Student: The target is a DUF3143 domain-containing protein from flowering plants, possibly just one domain of it. The site mixes leucines, valines and alanines with charged side chains and loop backbone. How does a binder cover the oily parts without stranding polar groups away from water?

The target sequence is: MSMALSSSLRALALVSPALPSARPSGAAAPASRARGRPRRGSGVVALAAALPSDSQWLERLPEKKKPLYTHSLPCIEAWLRSLGFTQSREDPALWVAEMPLWHARLSLDVTDLHIRYLKSGPGNLEKDVERRFSYALSREDIENAILGGP

The starting design, an 81-residue minibinder, is: NPPPKSPREAFERWKEEERRYYREAAEIIREGIREEELDDPEVAEILIRFLRRLWVMGLEEEGRELIRELEEVLEELRRAQ

Predicted complex (target, then binder):
Amino acid sequence: MSMALSSSLRALALVSPALPSARPSGAAAPASRARGRPRRGSGVVALAAALPSDSQWLERLPEKKKPLYTHSLPCIEAWLRSLGFTQSREDPALWVAEMPLWHARLSLDVTDLHIRYLKSGPGNLEKDVERRFSYALSREDIENAILGGP
Amino acid sequence: NPPPKSPREAFERWKEEERRYYREAAEIIREGIREEELDDPEVAEILIRFLRRLWVMGLEEEGRELIRELEEVLEELRRAQ
């Protein structure tokens, strides 16, 4: 039972965006004073420019039958946003969705994905309904379970 | 490195590799702040969202000060507009 191979895929995704060292703009030849010095190609600007967008992460999702633990964190975040979840400002592991048929809070816990469907939401729940999904389950199975509601 | 022996070990190894990547990126960001290379608020916003992943990786304390510094830079850039 080999579960580790998916880490290689995440490492490839992370390596593709360049993590350049900050470049010294050191002994640049004097340029025309009228135009000023060109802006240095900084590592921080290059890093920001190399980060993929959500749509690019969505295009790079592992196949939907692959376990969720094979997905990089930015892939998981883009996937959750595509389902209608919004990331909490205060707790980046916490996500909220207010669907027409249910409201939920979803947490990316260390060992599993935890969802709590809220009594305060639609659906006539007597109490909050909690479910946990192993990251070993496929993205497809977790998505179907989540969207199926309480 | 030998293959991981269990799903738990595979997850922990993956998590440590992700932590290393974000730590290296954090050093690039620190230098950019120190060198005053951030002049676009959209760049600062992208970097803040990027660094919040340290929190999901269990490294919030390592990123907290850096995110606070970026938020100050972002606020200053927005006021300058």

Tutor: We can weigh each candidate against the working design, the best so far. The structures and the effects at their interface are all computed, not measured.

Student: The first candidate combines E17I and L47D. Binder Glu17, in helix 1, grazes target Ser7, while binder Leu47, in helix 2, rests against the target's Leu47 and Ala48. What is the predicted net effect on binding?

Tutor: A net loss. No reliable pose emerges, so there are no new contacts to read. Burying aspartate's charge against nonpolar side chains is probably costly, though E17I could also contribute.

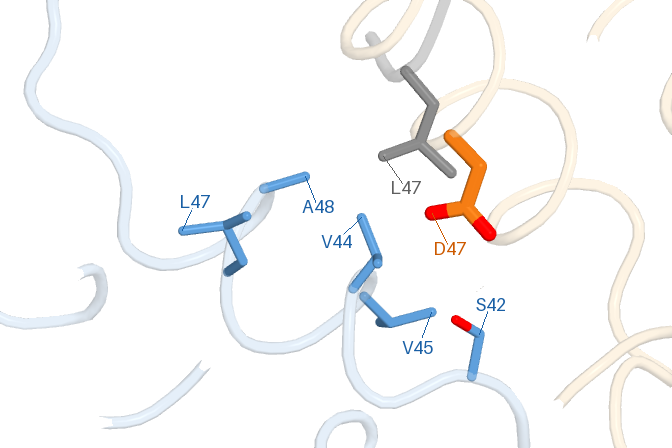
L47D near target Val44, Leu47 and Ala48, with the old side chain gray, the new one orange and the target's residues blue. Only one of the repeated predictions is pictured each time, with dashes for its possible hydrogen bonds; the text counts only contacts that most of the models share.

Student: What affinity change is expected from L47N alone, at that same contact?

Tutor: A decrease, again without a trustworthy pose. Asparagine is polar but uncharged, which suggests that this position needs a hydrophobic side chain.

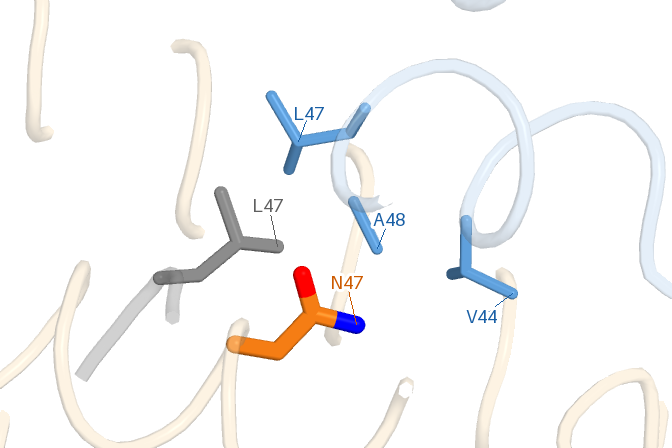
L47N near target Val44, Leu47 and Ala48.

Student: In helix 2, binder Val43 brushes target Ala48, and binder Met57 lies against target Leu73. Are V43E and M57L together predicted to weaken or strengthen the association?

Tutor: To strengthen it, and both join the working design. In a shifted pose, Glu43 forms a salt bridge with target Arg39 and meets target Val45 and Ala48. Leu57 keeps the Leu73 contact, and binder Ile46 reaches target Leu51. Charge pairing or better nonpolar fit may help, but neither mutation can be credited alone.

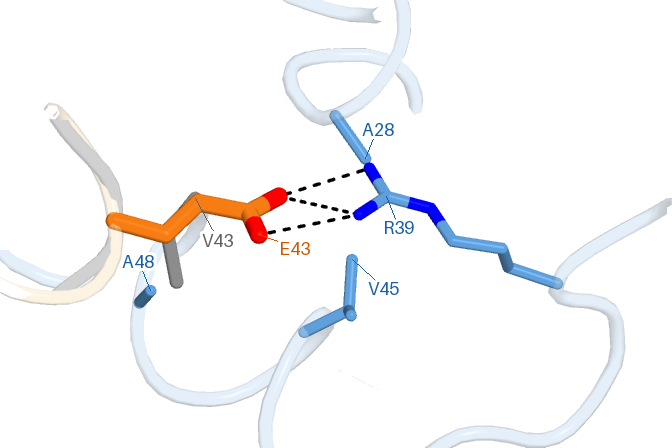
V43E near target Arg39, Val45 and Ala48, with the old binder overlaid on the new pose.

Student: Binder Trp55, in helix 2, sits against target Pro92. Does W55Y bind more tightly in the model?

Tutor: No, about as tightly, so Trp55 stays. The pose moves, but tyrosine still meets Pro92. Either aromatic face seems to suit the proline ring.

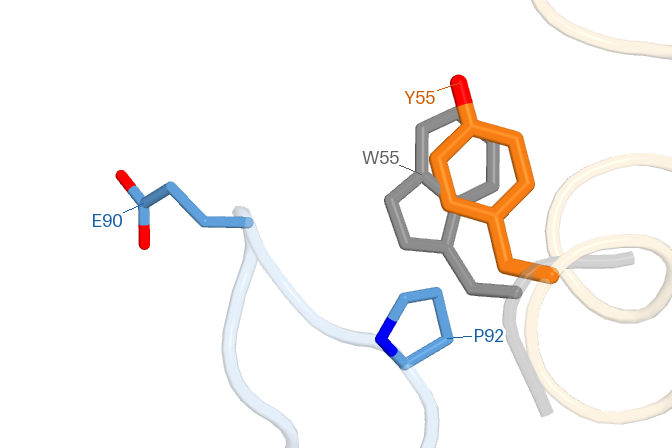
W55Y near target Glu90 and Pro92.

Student: Binder Ala10, in helix 1, contacts target Tyr69. What is the computed net effect of A10S on binding?

Tutor: A net loss. Serine gives up Tyr69 and only skims target Met3, which binder Trp14 now also meets. A methyl group probably suits the aromatic ring better than a hydroxyl that needs a partner.

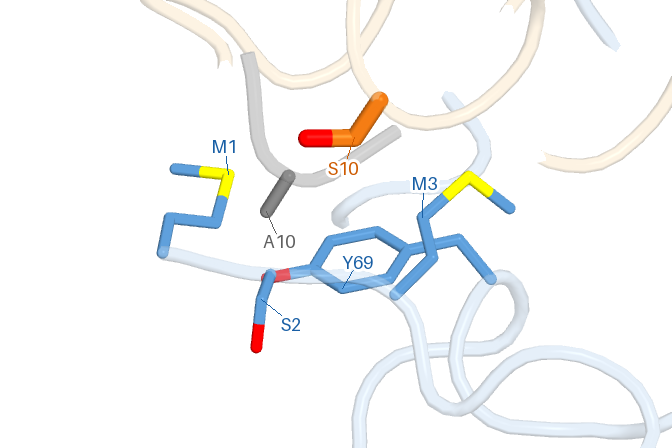
A10S near target Met3 and Tyr69.

Student: Its neighbour, binder Phe11, lies against target Tyr69 and Tyr135. What is the expected affinity change for F11V?

Tutor: A large increase, and it is carried forward. Valine keeps both tyrosines and adds target Ala136. Binder Trp14 gains target Ile76 and Tyr135, and binder Tyr22 gains target Leu73. The bulky phenyl ring may have been keeping helix 1 from settling in.

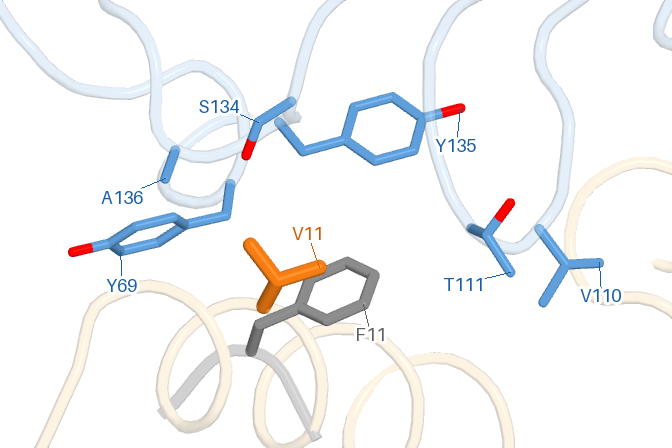
F11V near target Tyr69, Tyr135 and Ala136.

Student: Binder Arg52, in helix 2, hydrogen-bonds to the backbone of target Arg89 and leans on target Pro92. Does R52I weaken or strengthen the modelled association?

Tutor: It weakens it greatly. Isoleucine keeps Pro92, but its side chain cannot hydrogen-bond. The pose shifts, and binder Tyr21 and Glu24 leave target Leu14, while binder Tyr22 leaves target Leu73. Arginine's bond to the loop probably helps position the whole binder.

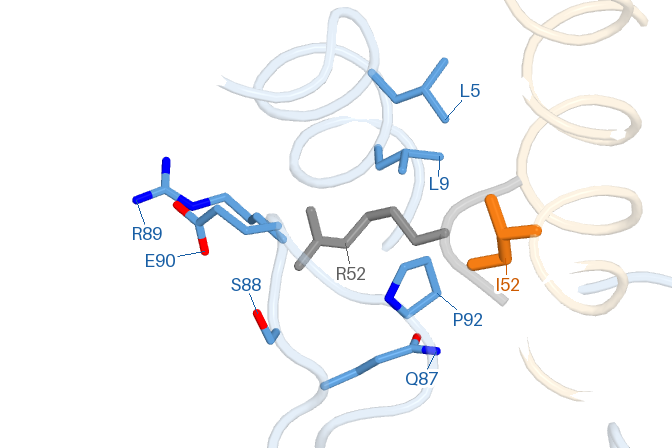
R52I near target Ser88, Arg89 and Pro92.

Student: Binder Phe50, also in helix 2, covers target Leu51. Is F50H predicted to bind more tightly?

Tutor: No, about as tightly, and Phe50 remains. Histidine still covers Leu51, so a more polar ring appears tolerable. The pose shifts and helix 1 loses contacts with target Ala11, Leu14 and Leu73, at no evident cost.

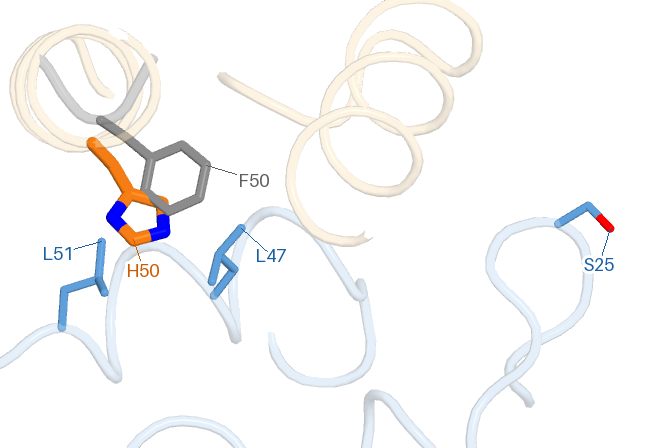
F50H near target Leu47 and Leu51.

Student: Binder Lys15, in helix 1, touches target Val110 and hydrogen-bonds to its backbone, and binder Leu57 meets target Leu73. What net effect on binding is predicted for K15S with L57S?

Tutor: A large net loss. Ser15 has no stable contact, and Ser57 only grazes target Glu90. The binder moves toward target Ser16 and Leu19, losing contacts with target Tyr69 and Tyr135. Serine is probably too short and polar for one or both positions.

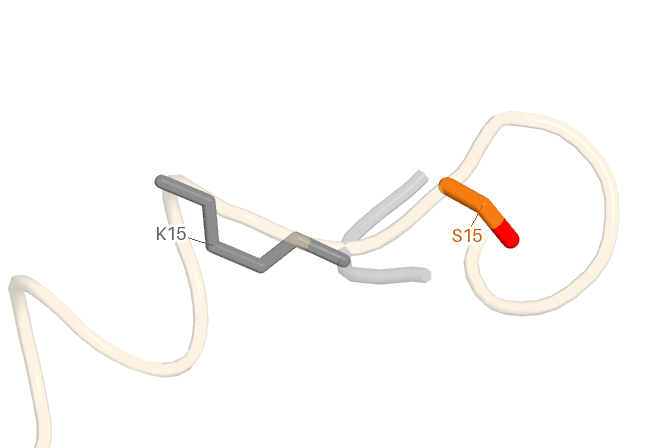
K15S, with the old binder overlaid on the new pose and no target residue near enough to draw.

Student: Binder Glu35, in helix 1, has no lasting target contact. Binder Arg53, in helix 2, lies along target Leu73 and Pro74 and forms a salt bridge with target Glu77. What affinity change is expected from E35P with R53Y?

Tutor: A large decrease. Tyr53 keeps those neighbours, but has a hydrogen bond to Glu77 in place of the salt bridge, and Pro35 makes no steady contact. The pose shifts, with helix 1 trading contacts at target Leu14, Gly43 and Leu73 for target Ser7 and Ser8. The lost charge pair, a proline-distorted helix, or both could be responsible.

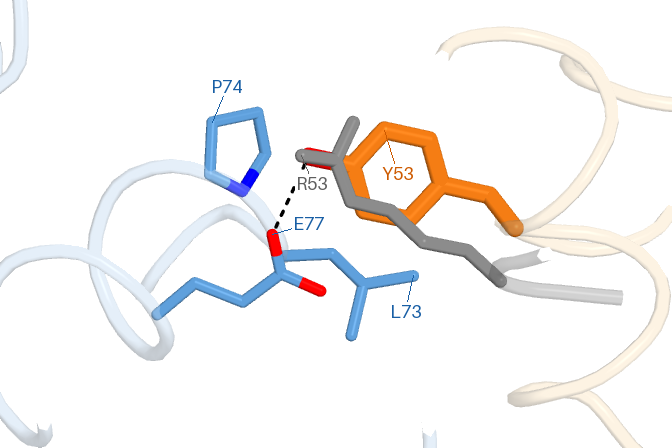
R53Y near target Leu73, Pro74 and Glu77, with the old binder overlaid on the new pose.

Student: Back at binder Lys15, with its contact and backbone hydrogen bond to target Val110, is K15M predicted to weaken or strengthen the association?

Tutor: To strengthen it, and Met15 enters the working design. Methionine loses the hydrogen bond but stays against Val110. Binder Trp14 gains target Leu73 and binder Trp55 gains target Asp91, while binder Val11 releases target Tyr69. Reaching the valine seems to be what matters, and methionine does so without a charge to strip of water.

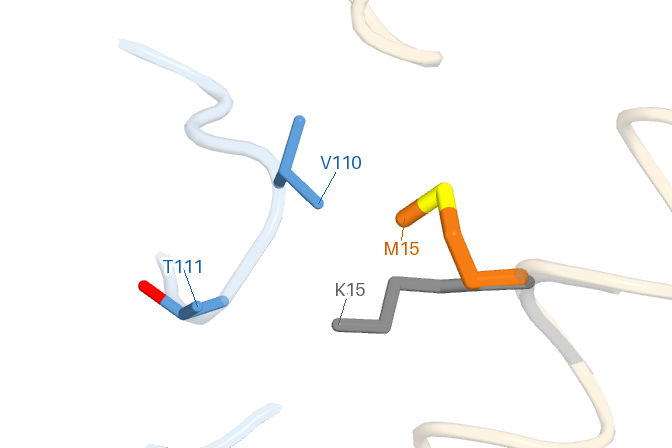
K15M near target Val110 and Thr111.

Student: Binder Glu31, in helix 1, just brushes target Ser7. Does E31D bind more tightly in the model?

Tutor: No, about as tightly, so it is not kept. The shorter aspartate has no persistent contact, suggesting that the touch contributes little.

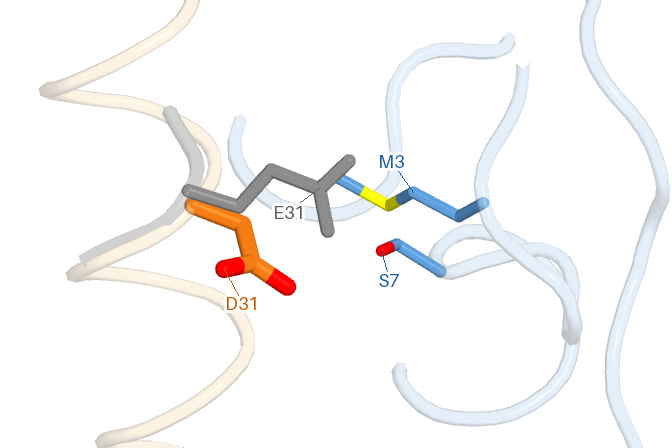
E31D near target Met3 and Ser7.

Student: Binder Ile28, in helix 1, meets target Arg10, Ala11, Gly43 and Val44, and binder Ile46 meets target Leu51. What is the computed net effect of I28V with I46V?

Tutor: Essentially none, and the isoleucines stay. Val28 loses Arg10 and Ala11 but holds Gly43 and Val44, and Val46 holds Leu51. Slightly smaller hydrophobic side chains apparently suffice.

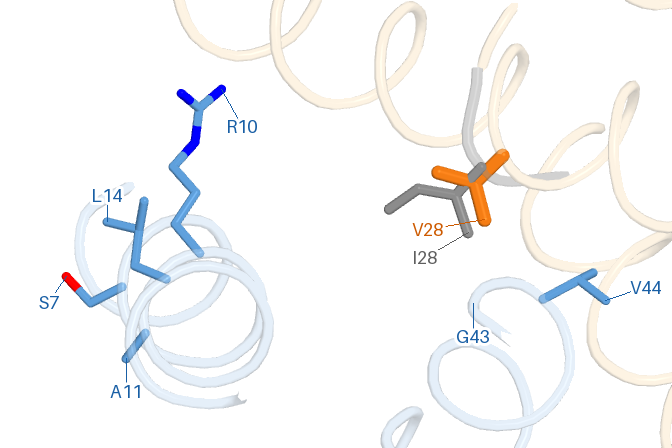
I28V near target Arg10, Ala11, Gly43 and Val44.

Student: Binder Arg19, in the middle of helix 1, only skims target Val110. What is the expected affinity change for R19P?

Tutor: A large decrease. Proline makes no steady contact, and the pose shifts. Binder Val11 loses target Ala136, and binder Trp14 loses its contact and hydrogen bond with target Tyr69. Binder Arg49 pairs with target Asp54 but also nears the like-charged target Arg81. Proline lacks the backbone NH that a helix needs, so it probably disturbs the neighbouring contacts.

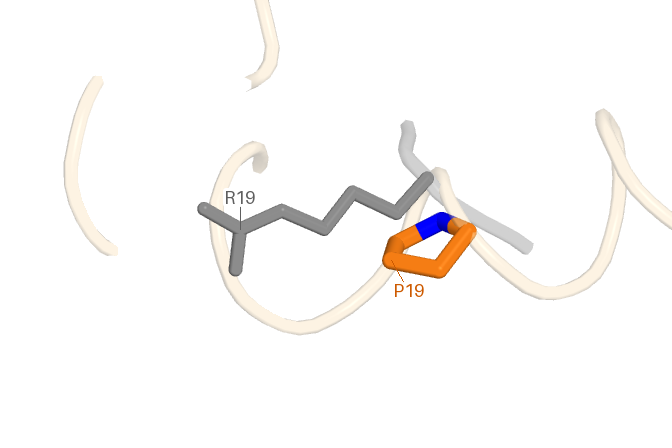
R19P, with the old binder overlaid on the new pose and no target residue near enough to draw.

Student: Binder Glu37, in the loop between the helices, lightly touches target Ser42, Val44 and Val45. Does E37A weaken or strengthen the modelled association?

Tutor: Neither, so Glu37 stays. Alanine settles against target Gly41 instead, and the carboxylate seems dispensable.

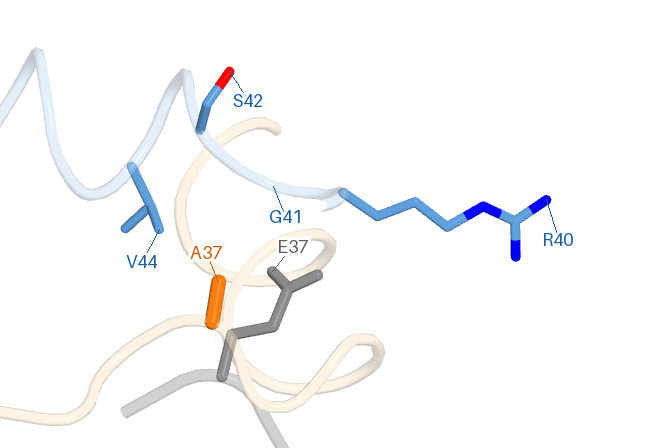
E37A near target Gly41, Ser42 and Val44.

Student: Binder Glu24, in helix 1, rests on target Leu14, and binder Phe50 on target Leu51. Is E24N with F50Y predicted to bind more tightly?

Tutor: No, less tightly. Asn24 loses Leu14, while Tyr50 keeps Leu51 and adds target Leu47. The pose shifts, parting binder Trp14 from target Leu73 and binder Trp55 from target Asp91. A hydroxyl among leucines may be unfavorable, but the mutations cannot be separated, and F50H lost the Leu14 contact without penalty.

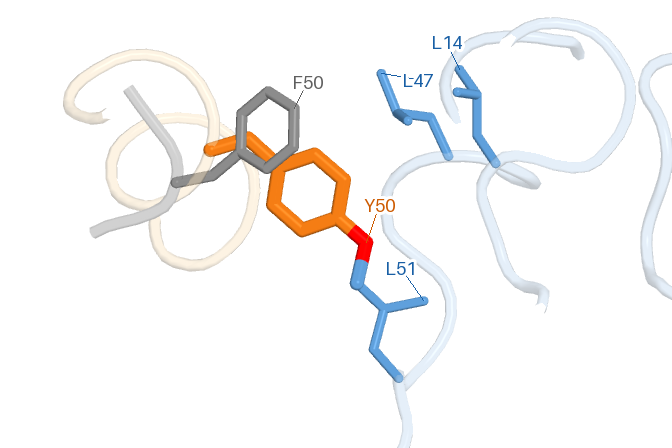
F50Y near target Leu14, Leu47 and Leu51.

Student: In the working design, binder Glu43 now just contacts target Ala48. What net effect on binding is predicted for E43M?

Tutor: No real effect, and Glu43 is retained. Methionine meets Ala48 and adds target Val45. The earlier salt bridge with target Arg39 is already absent, so charge appears optional here.

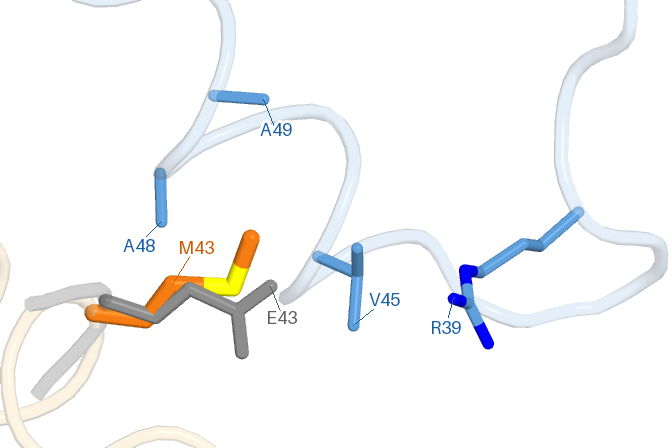
E43M near target Arg39, Val45 and Ala48.

Student: Binder Trp14, in helix 1, nestles among target Tyr69, Leu73, Ile76 and Tyr135, and hydrogen-bonds to the backbone of target Tyr69 and His71. What affinity change is expected for W14K?

Tutor: A decrease. Lysine touches only target Leu5 and Tyr69, without those hydrogen bonds. The pose shifts, and binder Val11 picks up target Tyr69 and Thr111. A flexible, charged chain probably cannot replace an indole, which offers both a broad nonpolar face and a hydrogen-bond donor.

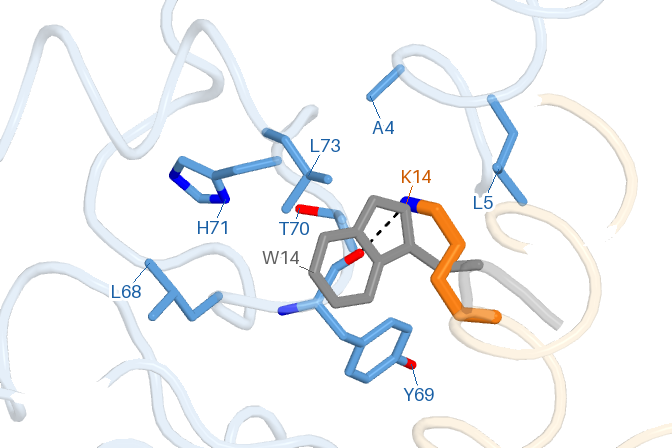
W14K near target Leu5, Tyr69, His71 and Leu73.

Student: Binder Glu18, in helix 1, grazes target Leu73. Is E18D predicted to weaken or strengthen the association?

Tutor: Neither, and Glu18 stays. Aspartate grazes Leu73 too, so side-chain length seems to matter little at so light a contact.

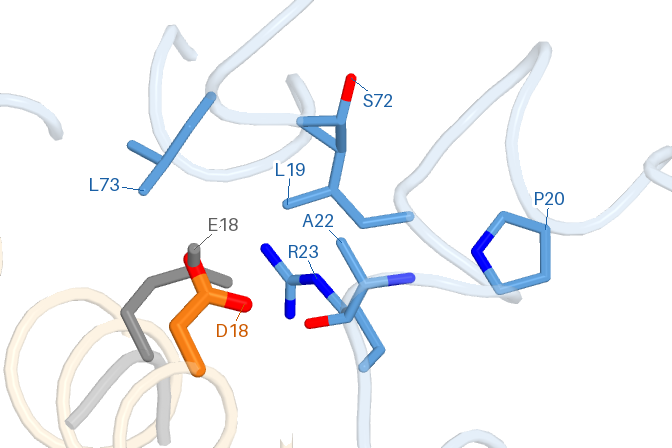
E18D near target Ser72 and Leu73.

Student: Which design comes out best overall?

Tutor: The one carrying F11V, K15M, V43E and M57L. It has a confidently modelled interface and is predicted to bind far better than the starting design.

Its sequence is: NPPPKSPREAVERWMEEERRYYREAAEIIREGIREEELDDPEEAEILIRFLRRLWVLGLEEEGRELIRELEEVLEELRRAQ

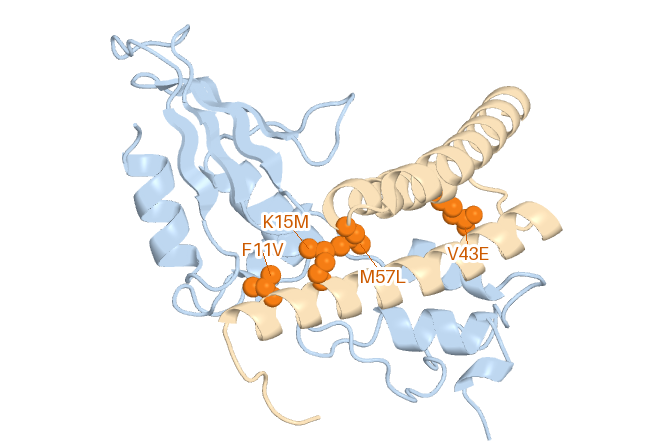
The final complex, with the target pale blue, the binder pale orange and the side chains that differ from the start as orange spheres.

Student: So what does this target want from a binder?

Tutor: On binder helix 1, the predictions favor small nonpolar residues, Ala10 and Val11, by target Tyr69 and Tyr135. They also favor Trp14 reaching in among those tyrosines and target Leu73 and Ile76, and the long, uncharged Met15 against target Val110.

On binder helix 2, they favor hydrophobic Leu47 against the target's Leu47 and Ala48, and Arg52 bonding to the backbone of target Ser88 and Arg89. Binder Arg53 beside target Glu77 and binder Leu57 on target Leu73 also look worth keeping, though both were changed only alongside other mutations.

Binder positions 18, 31, 37 and 43 tolerate some change, as do 28 and 46 with valine, 50 with histidine and 55 with tyrosine. The predictions argue against polar side chains at binder positions 10 and 47, a bulky ring at 11, lysine at 14, losing the hydrogen bond at 52, and proline in the middle of helix 1.